The target was a bacterial transcriptional regulator of the Rrf2 family, possibly a single domain of a larger protein. Its site combined a helical face with neighboring strands and a glycine-rich loop.

Target sequence: MSFDSRLSSVLHLLLHLMETQNAIPSDRLAAALNSNPVVVRRTMAGLRDAGLVSSEKGHGGGWRLACDPAHTTLLDVYRALGSPTLFALGNRSERPTCLVEQAVNAALNDTLQQAEALITAQLQALTLTALASDFQFRLKQAQSNQTLCAPQENPHAL

Starting minibinder, 90 residues: GEEELEELYRNDPDYRFLYEKSRRVFGPDIGLENIPPEMVRVLRRIIPRLRELSAEDYYAFMTEVTNYYDGDDYDISDEELEAILRRAEA

The predicted pose of the binder on its target:
Amino acid sequence: MSFDSRLSSVLHLLLHLMETQNAIPSDRLAAALNSNPVVVRRTMAGLRDAGLVSSEKGHGGGWRLACDPAHTTLLDVYRALGSPTLFALGNRSERPTCLVEQAVNAALNDTLQQAEALITAQLQALTLTALASDFQFRLKQAQSNQTLCAPQENPHAL
Amino acid sequence: GEEELEELYRNDPDYRFLYEKSRRVFGPDIGLENIPPEMVRVLRRIIPRLRELSAEDYYAFMTEVTNYYDGDDYDISDEELEAILRRAEA
Repeated sequence: MSFDSRLSSVLHLLLHLMETQNAIPSDRLAAALNSNPVVVRRTMAGLRDAGLVSSEKGHGGGWRLACDPAHTTLLDVYRALGSPTLFALGNRSERPTCLVEQAVNAALNDTLQQAEALITAQLQALTLTALASDFQFRLKQAQSNQTLCAPQENPHAL
Repeated sequence: GEEELEELYRNDPDYRFLYEKSRRVFGPDIGLENIPPEMVRVLRRIIPRLRELSAEDYYAFMTEVTNYYDGDDYDISDEELEAILRRAEA
């Protein structure tokens, strides 16, 4: 799973867990993400350690939501993932010796800080419940069209 | 952490087998952290049979084991492991 898609994939997993009271095993979650169960289990274990999901062992076991989705924000999820770096920009040298390189690095850092602040604010403003409600609305529109996968012009990847 | 897993990889041929076959079968996203040390302890007795599995059968076996361990509970009996292995071989 690429670094850029971790938050999106995790939100996708959490939305699936919100659809049912039943625990969902890692292989069913992996099918939803076009991934494999070994990697998904590791991801889910990390979310459990962060308090977002809980697990049941054995046959018929799996994962279920352990947070209150009405009070859990997308920022909470992002921080549970370790606040992964979103950008691969910046200084190749920790101590550049050229004034031009120093000025470029300062401008990039400031821009990245402002971008991260904007992203953080947007993630804080949206709960898992609000995200799920938007998906349910979009699913119902797709079902009334009797075409669930093909004609969506702006599908959510979450 | 990571240093302990790398030490295990270097020194435990059963751990190394599970990691390497899992990486071949499930793909390059498999890291050392995806094979917990407790999994090696539980699976050690059947590793010779796991070495003989095709990629398809290994995938089926490890998928069932992973579902069983979703709770980080490695208390799976030898009898249940045998049942999982026979289903994967069929």

All structures and binding outcomes here were computed predictions, and none came from an assay.

At the outset, binder Phe26 and Ile30 rested on the target's helical face around Val38. The binder's fifth helix and the acidic loop after it reached target Ser26, Asp27, Arg41, Arg48, Lys57 and Trp63. Each step made replacements in the binder and was compared with the baseline, the best design up to that point.

Looking at D29G/N34H/D72E, the predicted binding verdict was neutral, and the baseline stayed. Binder position 29 only grazed target Val39 either way, while His34 settled against target Val38, Val39 and Arg42 more fully than Asn34 had. Binder Glu72 kept the salt bridge to target Arg48 and reached Ala45, but lost Arg41 and approached the like-charged Asp49. Gains and losses may have canceled.

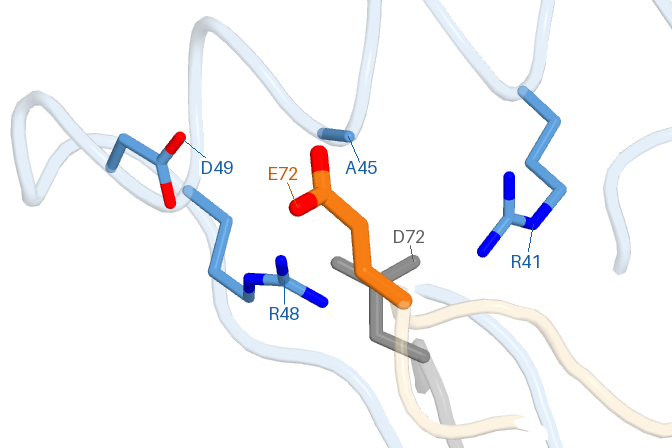
D72E beside target Arg41, Ala45, Arg48 and Asp49, with the old side chain gray, the new one orange and target residues blue. In every panel, a dashed line is a polar contact in that particular model; the description keeps to bonds found in a majority of the models.

A change was made to the binder: I30F/N67D. The predicted outcome for binding was a decline, and the variant could not be placed reliably on the target. Binder Ile30 had lain against target Val38, and Asn67, in the fifth helix, had hydrogen-bonded to target Ser26 and Asp27. Aspartate cannot donate hydrogen bonds as an amide does and might repel Asp27, though the bulkier Phe30 could also have contributed.

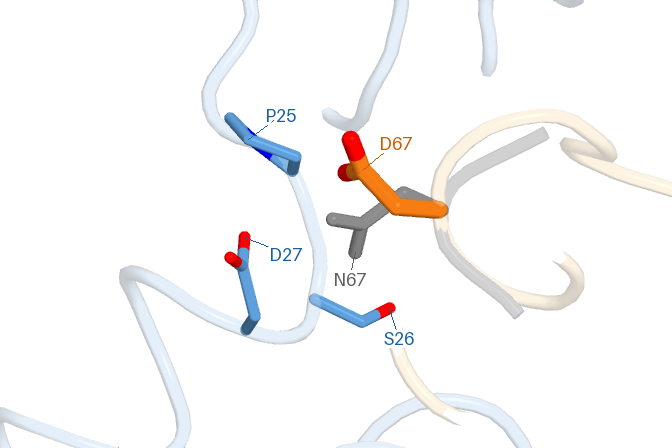
N67D laid onto the earlier pose, near target Pro25, Ser26 and Asp27.

The modeled complex suggested that F26S/N67T/D70L, versus the baseline, loosened binding, with no dependable binding arrangement. The replacements removed the binder's second-helix ring from target Asn36, Pro37 and Val38, the amide at 67, and the loop carboxylate bonded to target Ser26 and Trp63. Their effects could not be separated.

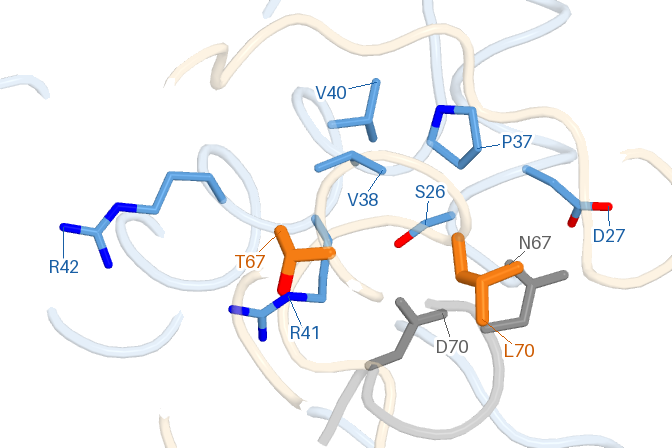
D70L and N67T laid onto the earlier pose, near target Ser26, Asp27, Pro37, Val38 and Arg41.

Looking at T66V/D70F, the predicted verdict was strongly favorable, and this design became the baseline. Binder Val66 kept threonine's contacts with target Pro37 and Arg41, with a methyl replacing the hydroxyl. Binder Phe70 gave up aspartate's side-chain hydrogen bonds to lie against target Arg41, Ser55, Glu56, Gly62 and Trp63, while its backbone bonded to Arg41 and Arg48. Binder Glu64 also gained a hydrogen bond to target His59. Burial of nonpolar surface plausibly drove the gain, though neither replacement was tried alone.

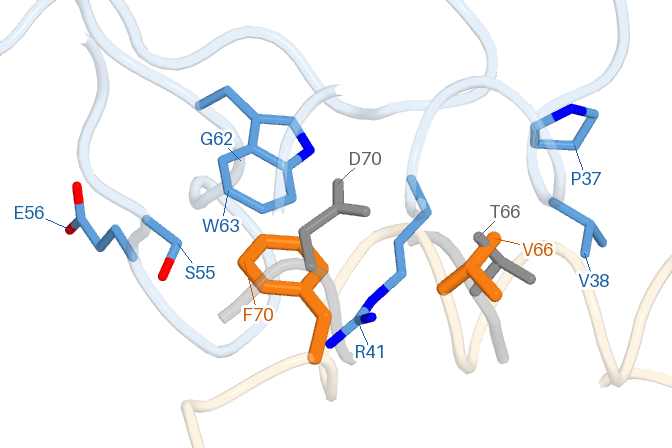
D70F and T66V among target Pro37, Arg41, Ser55, Glu56, Gly62 and Trp63.

The binder next received V66F/Y69F/F70D. The predicted outcome was a steep decline. Binder Phe66 shifted from target Pro37 to Val38, while Phe69 still touched target Lys57. The restored Asp70 regained its hydrogen bonds and formed a salt bridge with target Arg41, but the binder's Glu64 and Glu80 lost their links to target His59 and Lys57. The added polar bonds apparently did not make up for the lost ring and altered fit.

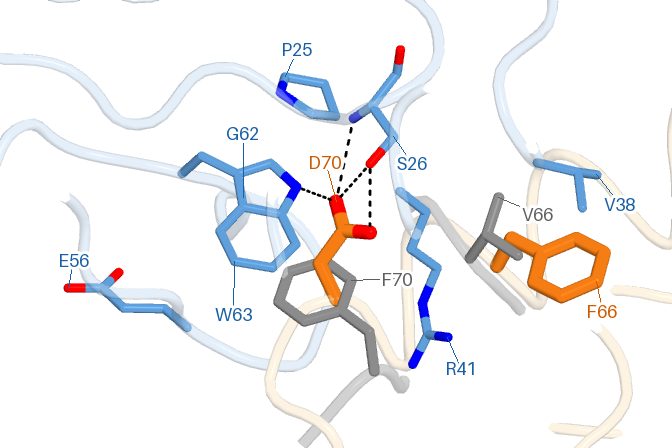
F70D and V66F near target Ser26, Val38, Arg41, Gly62 and Trp63.

Modeling suggested that E64L/R87I loosened binding considerably. Binder Glu64, in the fifth helix, had hydrogen-bonded to target His59, which Arg87 in the sixth helix only brushed. Neither hydrophobic substitute held a lasting contact, and binder Glu80 again parted from target Lys57. This edge of the site seemed to prefer polar partners.

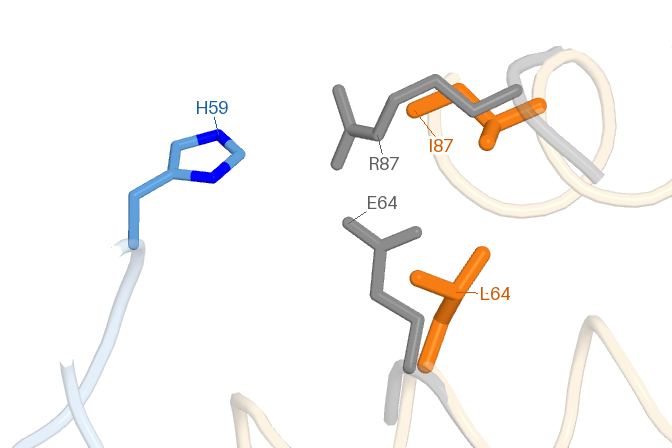
E64L and R87I near target His59.

For E64K/F70W/Y74F, the predicted verdict was unfavorable. Binder Lys64 left target His59 for a salt bridge with Asp27. Trp70 touched target Glu56 and Lys57 but missed the Trp63 patch, perhaps being too large for it. Phe74, lacking tyrosine's hydroxyl, lost the hydrogen bond and packing with target Arg41, and binder Tyr68 came away from target Gly58.

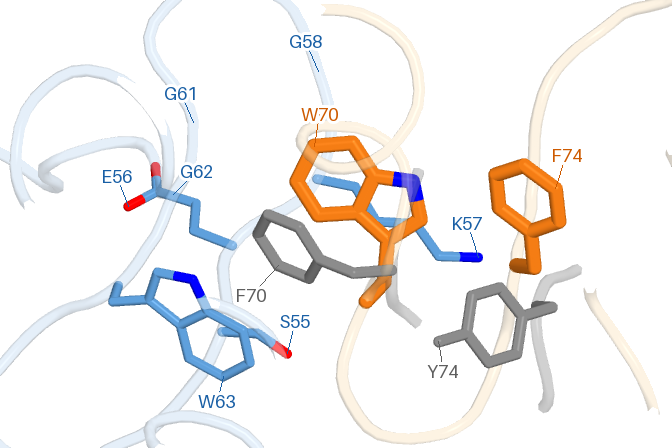
F70W and Y74F near target Ser55, Glu56, Lys57, Gly62 and Trp63.

Another change was made to the binder: F26Y/G71F/D72E. The predicted outcome was an improvement, and all three were carried forward. Binder Tyr26 preserved the ring contacts with target Asn36, Pro37 and Val38. Where loop residue Gly71 had hardly reached the target, Phe71 covered Ser55, Glu56, Lys57, Gly62 and Trp63, taking over much of that surface from Phe70. Glu72 lay against target Arg48, with which Asp72 had formed a salt bridge. The new ring was the likeliest contributor, although it was not isolated.

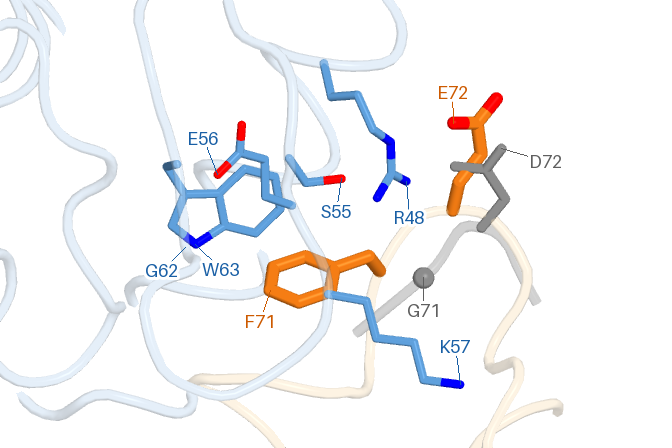
G71F and D72E beside target Arg48, Ser55, Glu56, Lys57, Gly62 and Trp63.

The modeled complex suggested that E80W, versus the new baseline, greatly loosened binding. Binder Glu80, in the sixth helix, had formed a salt bridge with target Lys57, and tryptophan found no stable partner. Binder Phe71 also slipped off target Ser55, Glu56 and Lys57 as Phe70 moved back in. This lone replacement implied that the charge pair helped position the aromatic loop.

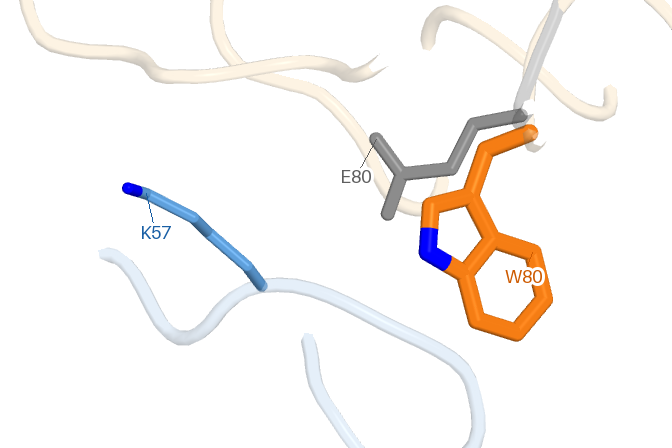
E80W near target Lys57.

Looking at N34G/E64V, the predicted verdict was strongly unfavorable. Binder loop residue Asn34 had rested on target Val39, whereas glycine merely skimmed Val38 and Arg42. Val64 could not reproduce the hydrogen bond to target His59, and binder Phe71 lost target Glu56. Either the more flexible loop or the missing polar link could have been responsible.

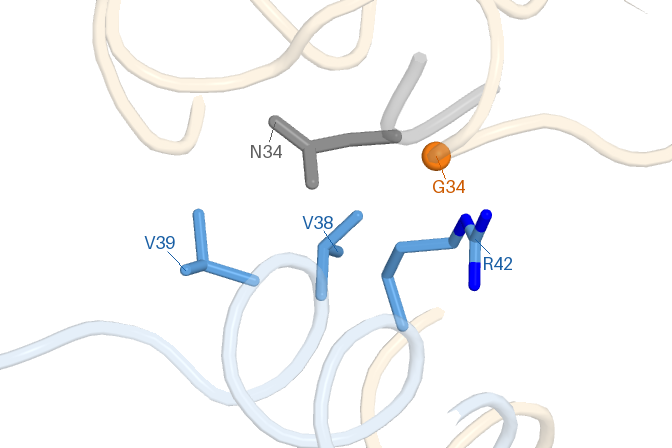
N34G near target Val38, Val39 and Arg42.

The next change was Y26T. The predicted outcome was a sharp decline, with no trustworthy placement of the binder. Threonine was probably too short to cover target Asn36, Pro37 and Val38 as either aromatic residue had, and its branching suits a helix poorly. Made alone, this replacement marked binder position 26 as a likely anchor.

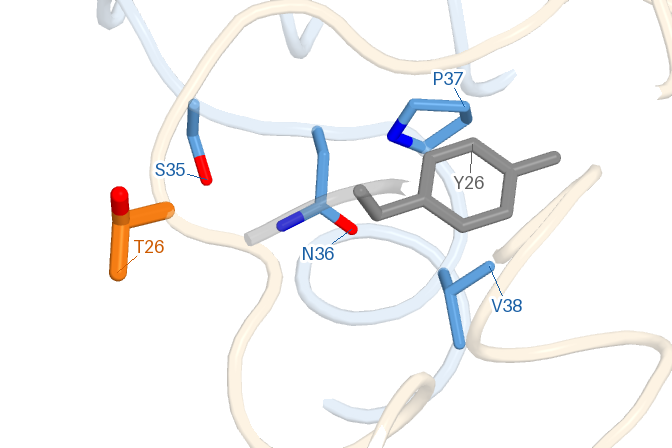
Y26T laid onto the earlier pose, near target Ser35, Asn36, Pro37 and Val38.

The model indicated that Y26F/G27S/F71G loosened binding severely and left the complex uncertain. Binder Gly71 gave up the ring on the target's Ser55 and Trp63 patch, yet both it and Phe26 had appeared in earlier, well-placed designs. Binder Gly27 had no regular target contact, so the contacts did not fully explain the result. Serine there may have strained the loop after the second helix.

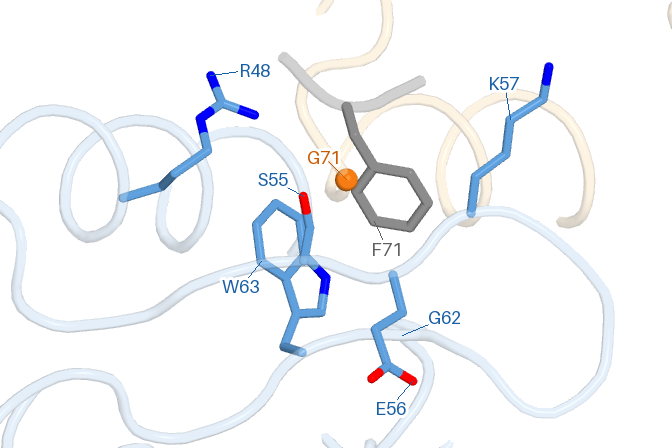
F71G laid onto the earlier pose, near target Arg48, Ser55, Glu56, Lys57, Gly62 and Trp63.

For N34E/V66F/N67W, the predicted verdict was heavily unfavorable, and the binder's position was unreliable. Binder Asn34 had touched target Val39, Val66 had fitted against target Pro37 and Arg41, and Asn67 had bonded to target Ser26 and Asp27. Adjacent large rings plausibly crowded the fifth helix off this surface, while the effect of Glu34 remained unknown.

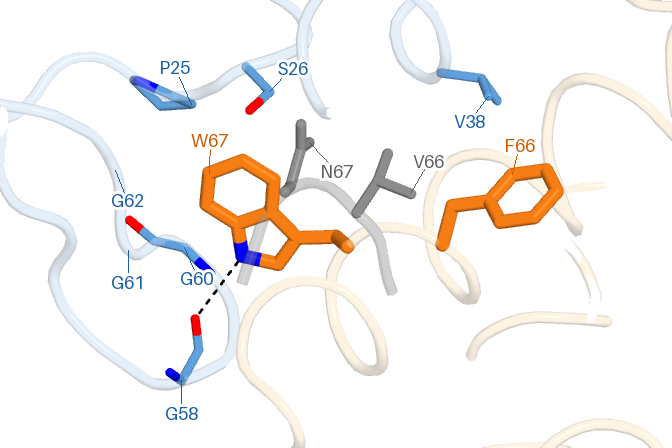
N67W and V66F near target Pro25, Ser26, Val38, Gly58 and Gly62.

A single change was then made: N34D. The predicted outcome was an improvement, and it entered the baseline. Nearly identical to asparagine in shape, binder Asp34 stayed against target Val39 and added a salt bridge to Arg42. Binder Glu72 also gained one to target Arg41, although Phe70 traded its backbone bond to that residue for packing. The negative charge appeared to suit this arginine-rich helix.

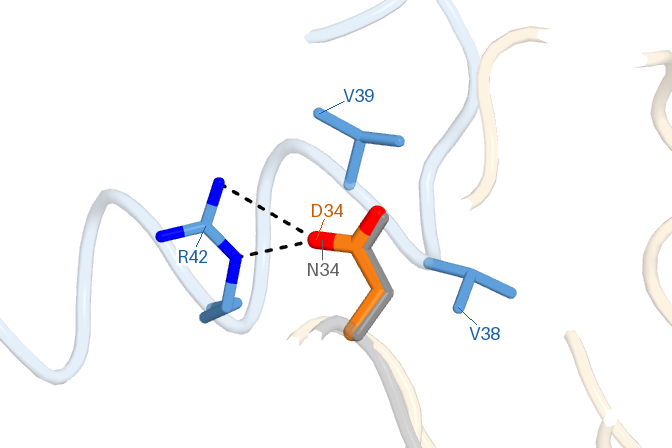
N34D beside target Val38, Val39 and Arg42.

The modeled complex suggested that I35W/T63L/R87L, versus that baseline, loosened binding markedly. Binder Trp35 pressed on target Val38, which isoleucine had scarcely reached, and Leu63 added target Pro37 to threonine's contact with Asp27. However, Leu87 lost the faint contact with target His59, binder Phe70 left target Arg41, and Tyr74 left target Ser55. The extra bulk may have pried the aromatic loop away.

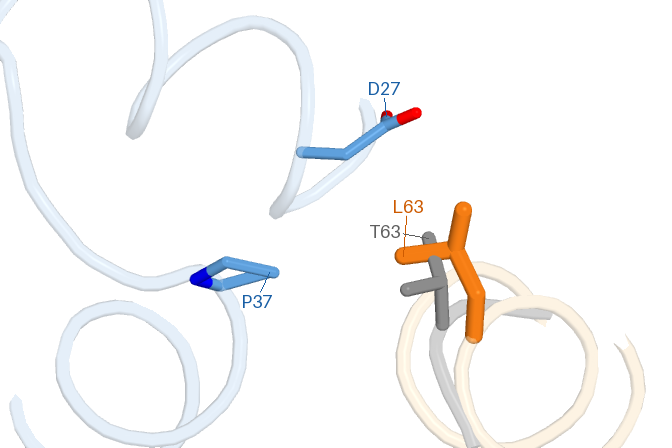
T63L beside target Asp27 and Pro37.

Looking at V66F/N67D/E72D, the predicted verdict was strongly unfavorable. Binder Phe66 again exchanged target Pro37 for Val38, and lost valine's backbone bond to target Ser26. Asp67 still bonded to target Ser26 but faced Asp27 with a like charge, supporting the repulsion suspected earlier. The shorter Asp72 kept its salt bridge to target Arg48 but lost the one to Arg41.

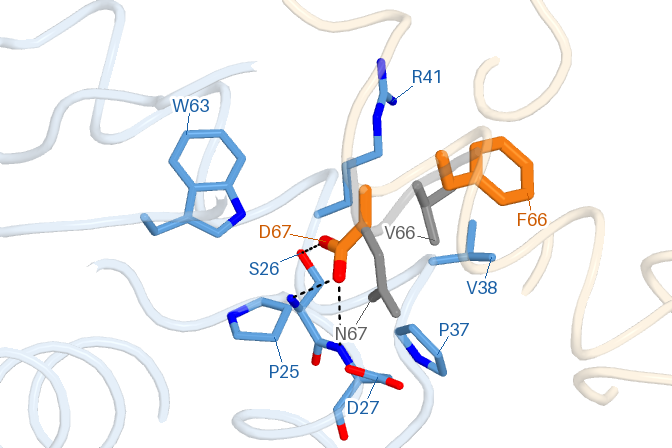
N67D and V66F near target Pro25, Ser26, Asp27, Pro37, Val38 and Arg41.

The binder was then given E64I/F70L. The predicted outcome was a decline. Like leucine and valine before it, Ile64 formed no bond to target His59, and binder Tyr68 also lost contact with that histidine. Leu70 offered only a backbone hydrogen bond to target Arg41, where phenylalanine had packed. Binder Glu72 and Asp73 lost salt bridges to target Arg41 and Arg48, respectively, so the effects seemed to spread along the loop.

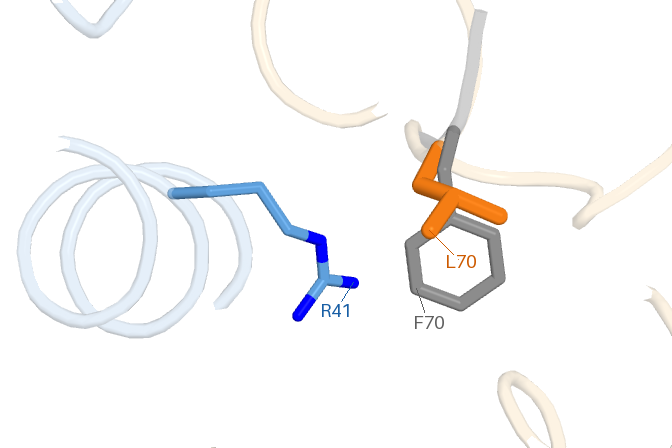
F70L beside target Arg41.

Modeling suggested that I30R/Y69M/Y74Q greatly loosened binding, yielding no credible complex. Binder Ile30 had covered target Val38, Tyr69 had lain against target Lys57, and Tyr74 had touched Lys57 while bonding to the target's Ser55 backbone. A positive charge on a nonpolar patch and the loss of both rings were all plausible costs, but none was isolated.

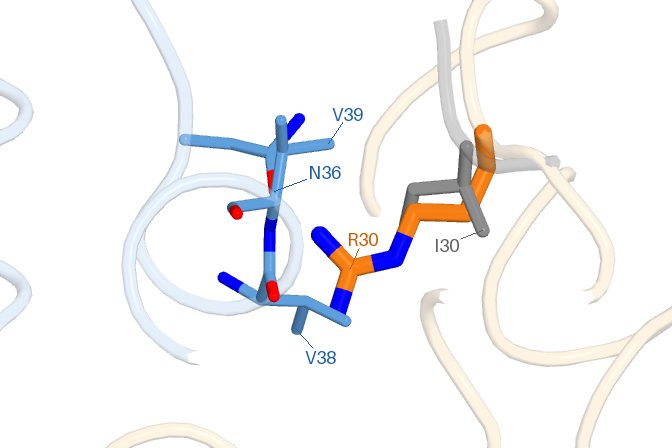
I30R laid onto the earlier pose, near target Asn36, Val38 and Val39.

The best design overall carried F26Y/N34D/T66V/D70F/G71F/D72E. It was predicted to bind far better than the start, with a confidently modeled interface.

Final sequence: GEEELEELYRNDPDYRFLYEKSRRVYGPDIGLEDIPPEMVRVLRRIIPRLRELSAEDYYAFMTEVVNYYFFEDYDISDEELEAILRRAEA

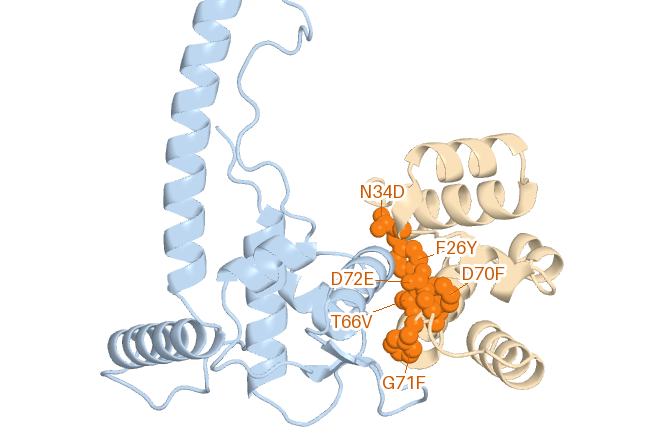
The whole final complex, with the target pale blue, the binder pale orange and side chains that differ from the start as orange spheres.

The predictions favored a binder that gripped both the helical face and the strands of this target. On the helical face, they favored an aromatic ring at binder position 26 over target Pro37 and Val38, isoleucine at 30, and a compact valine at 66. They also favored phenylalanine at binder 70 against target Arg41 and at 71 over the Ser55 and Trp63 patch, with tyrosines at 69 and 74 alongside target Lys57.

Around this core, the predictions favored matched polar partners: binder Asp34 for target Arg42, Glu72 for Arg41 and Arg48, Glu80 for Lys57, Glu64 for His59, and the neutral amide of Asn67 for Ser26 and Asp27. The clearest things to avoid, each tested alone, were shrinking the ring at 26 to threonine and replacing the acid at 80 with tryptophan. Designs with large rings at 66 or 67, a negative charge at 67, or hydrophobic residues at 64 or 87 were also predicted to bind worse, though those replacements always came with others.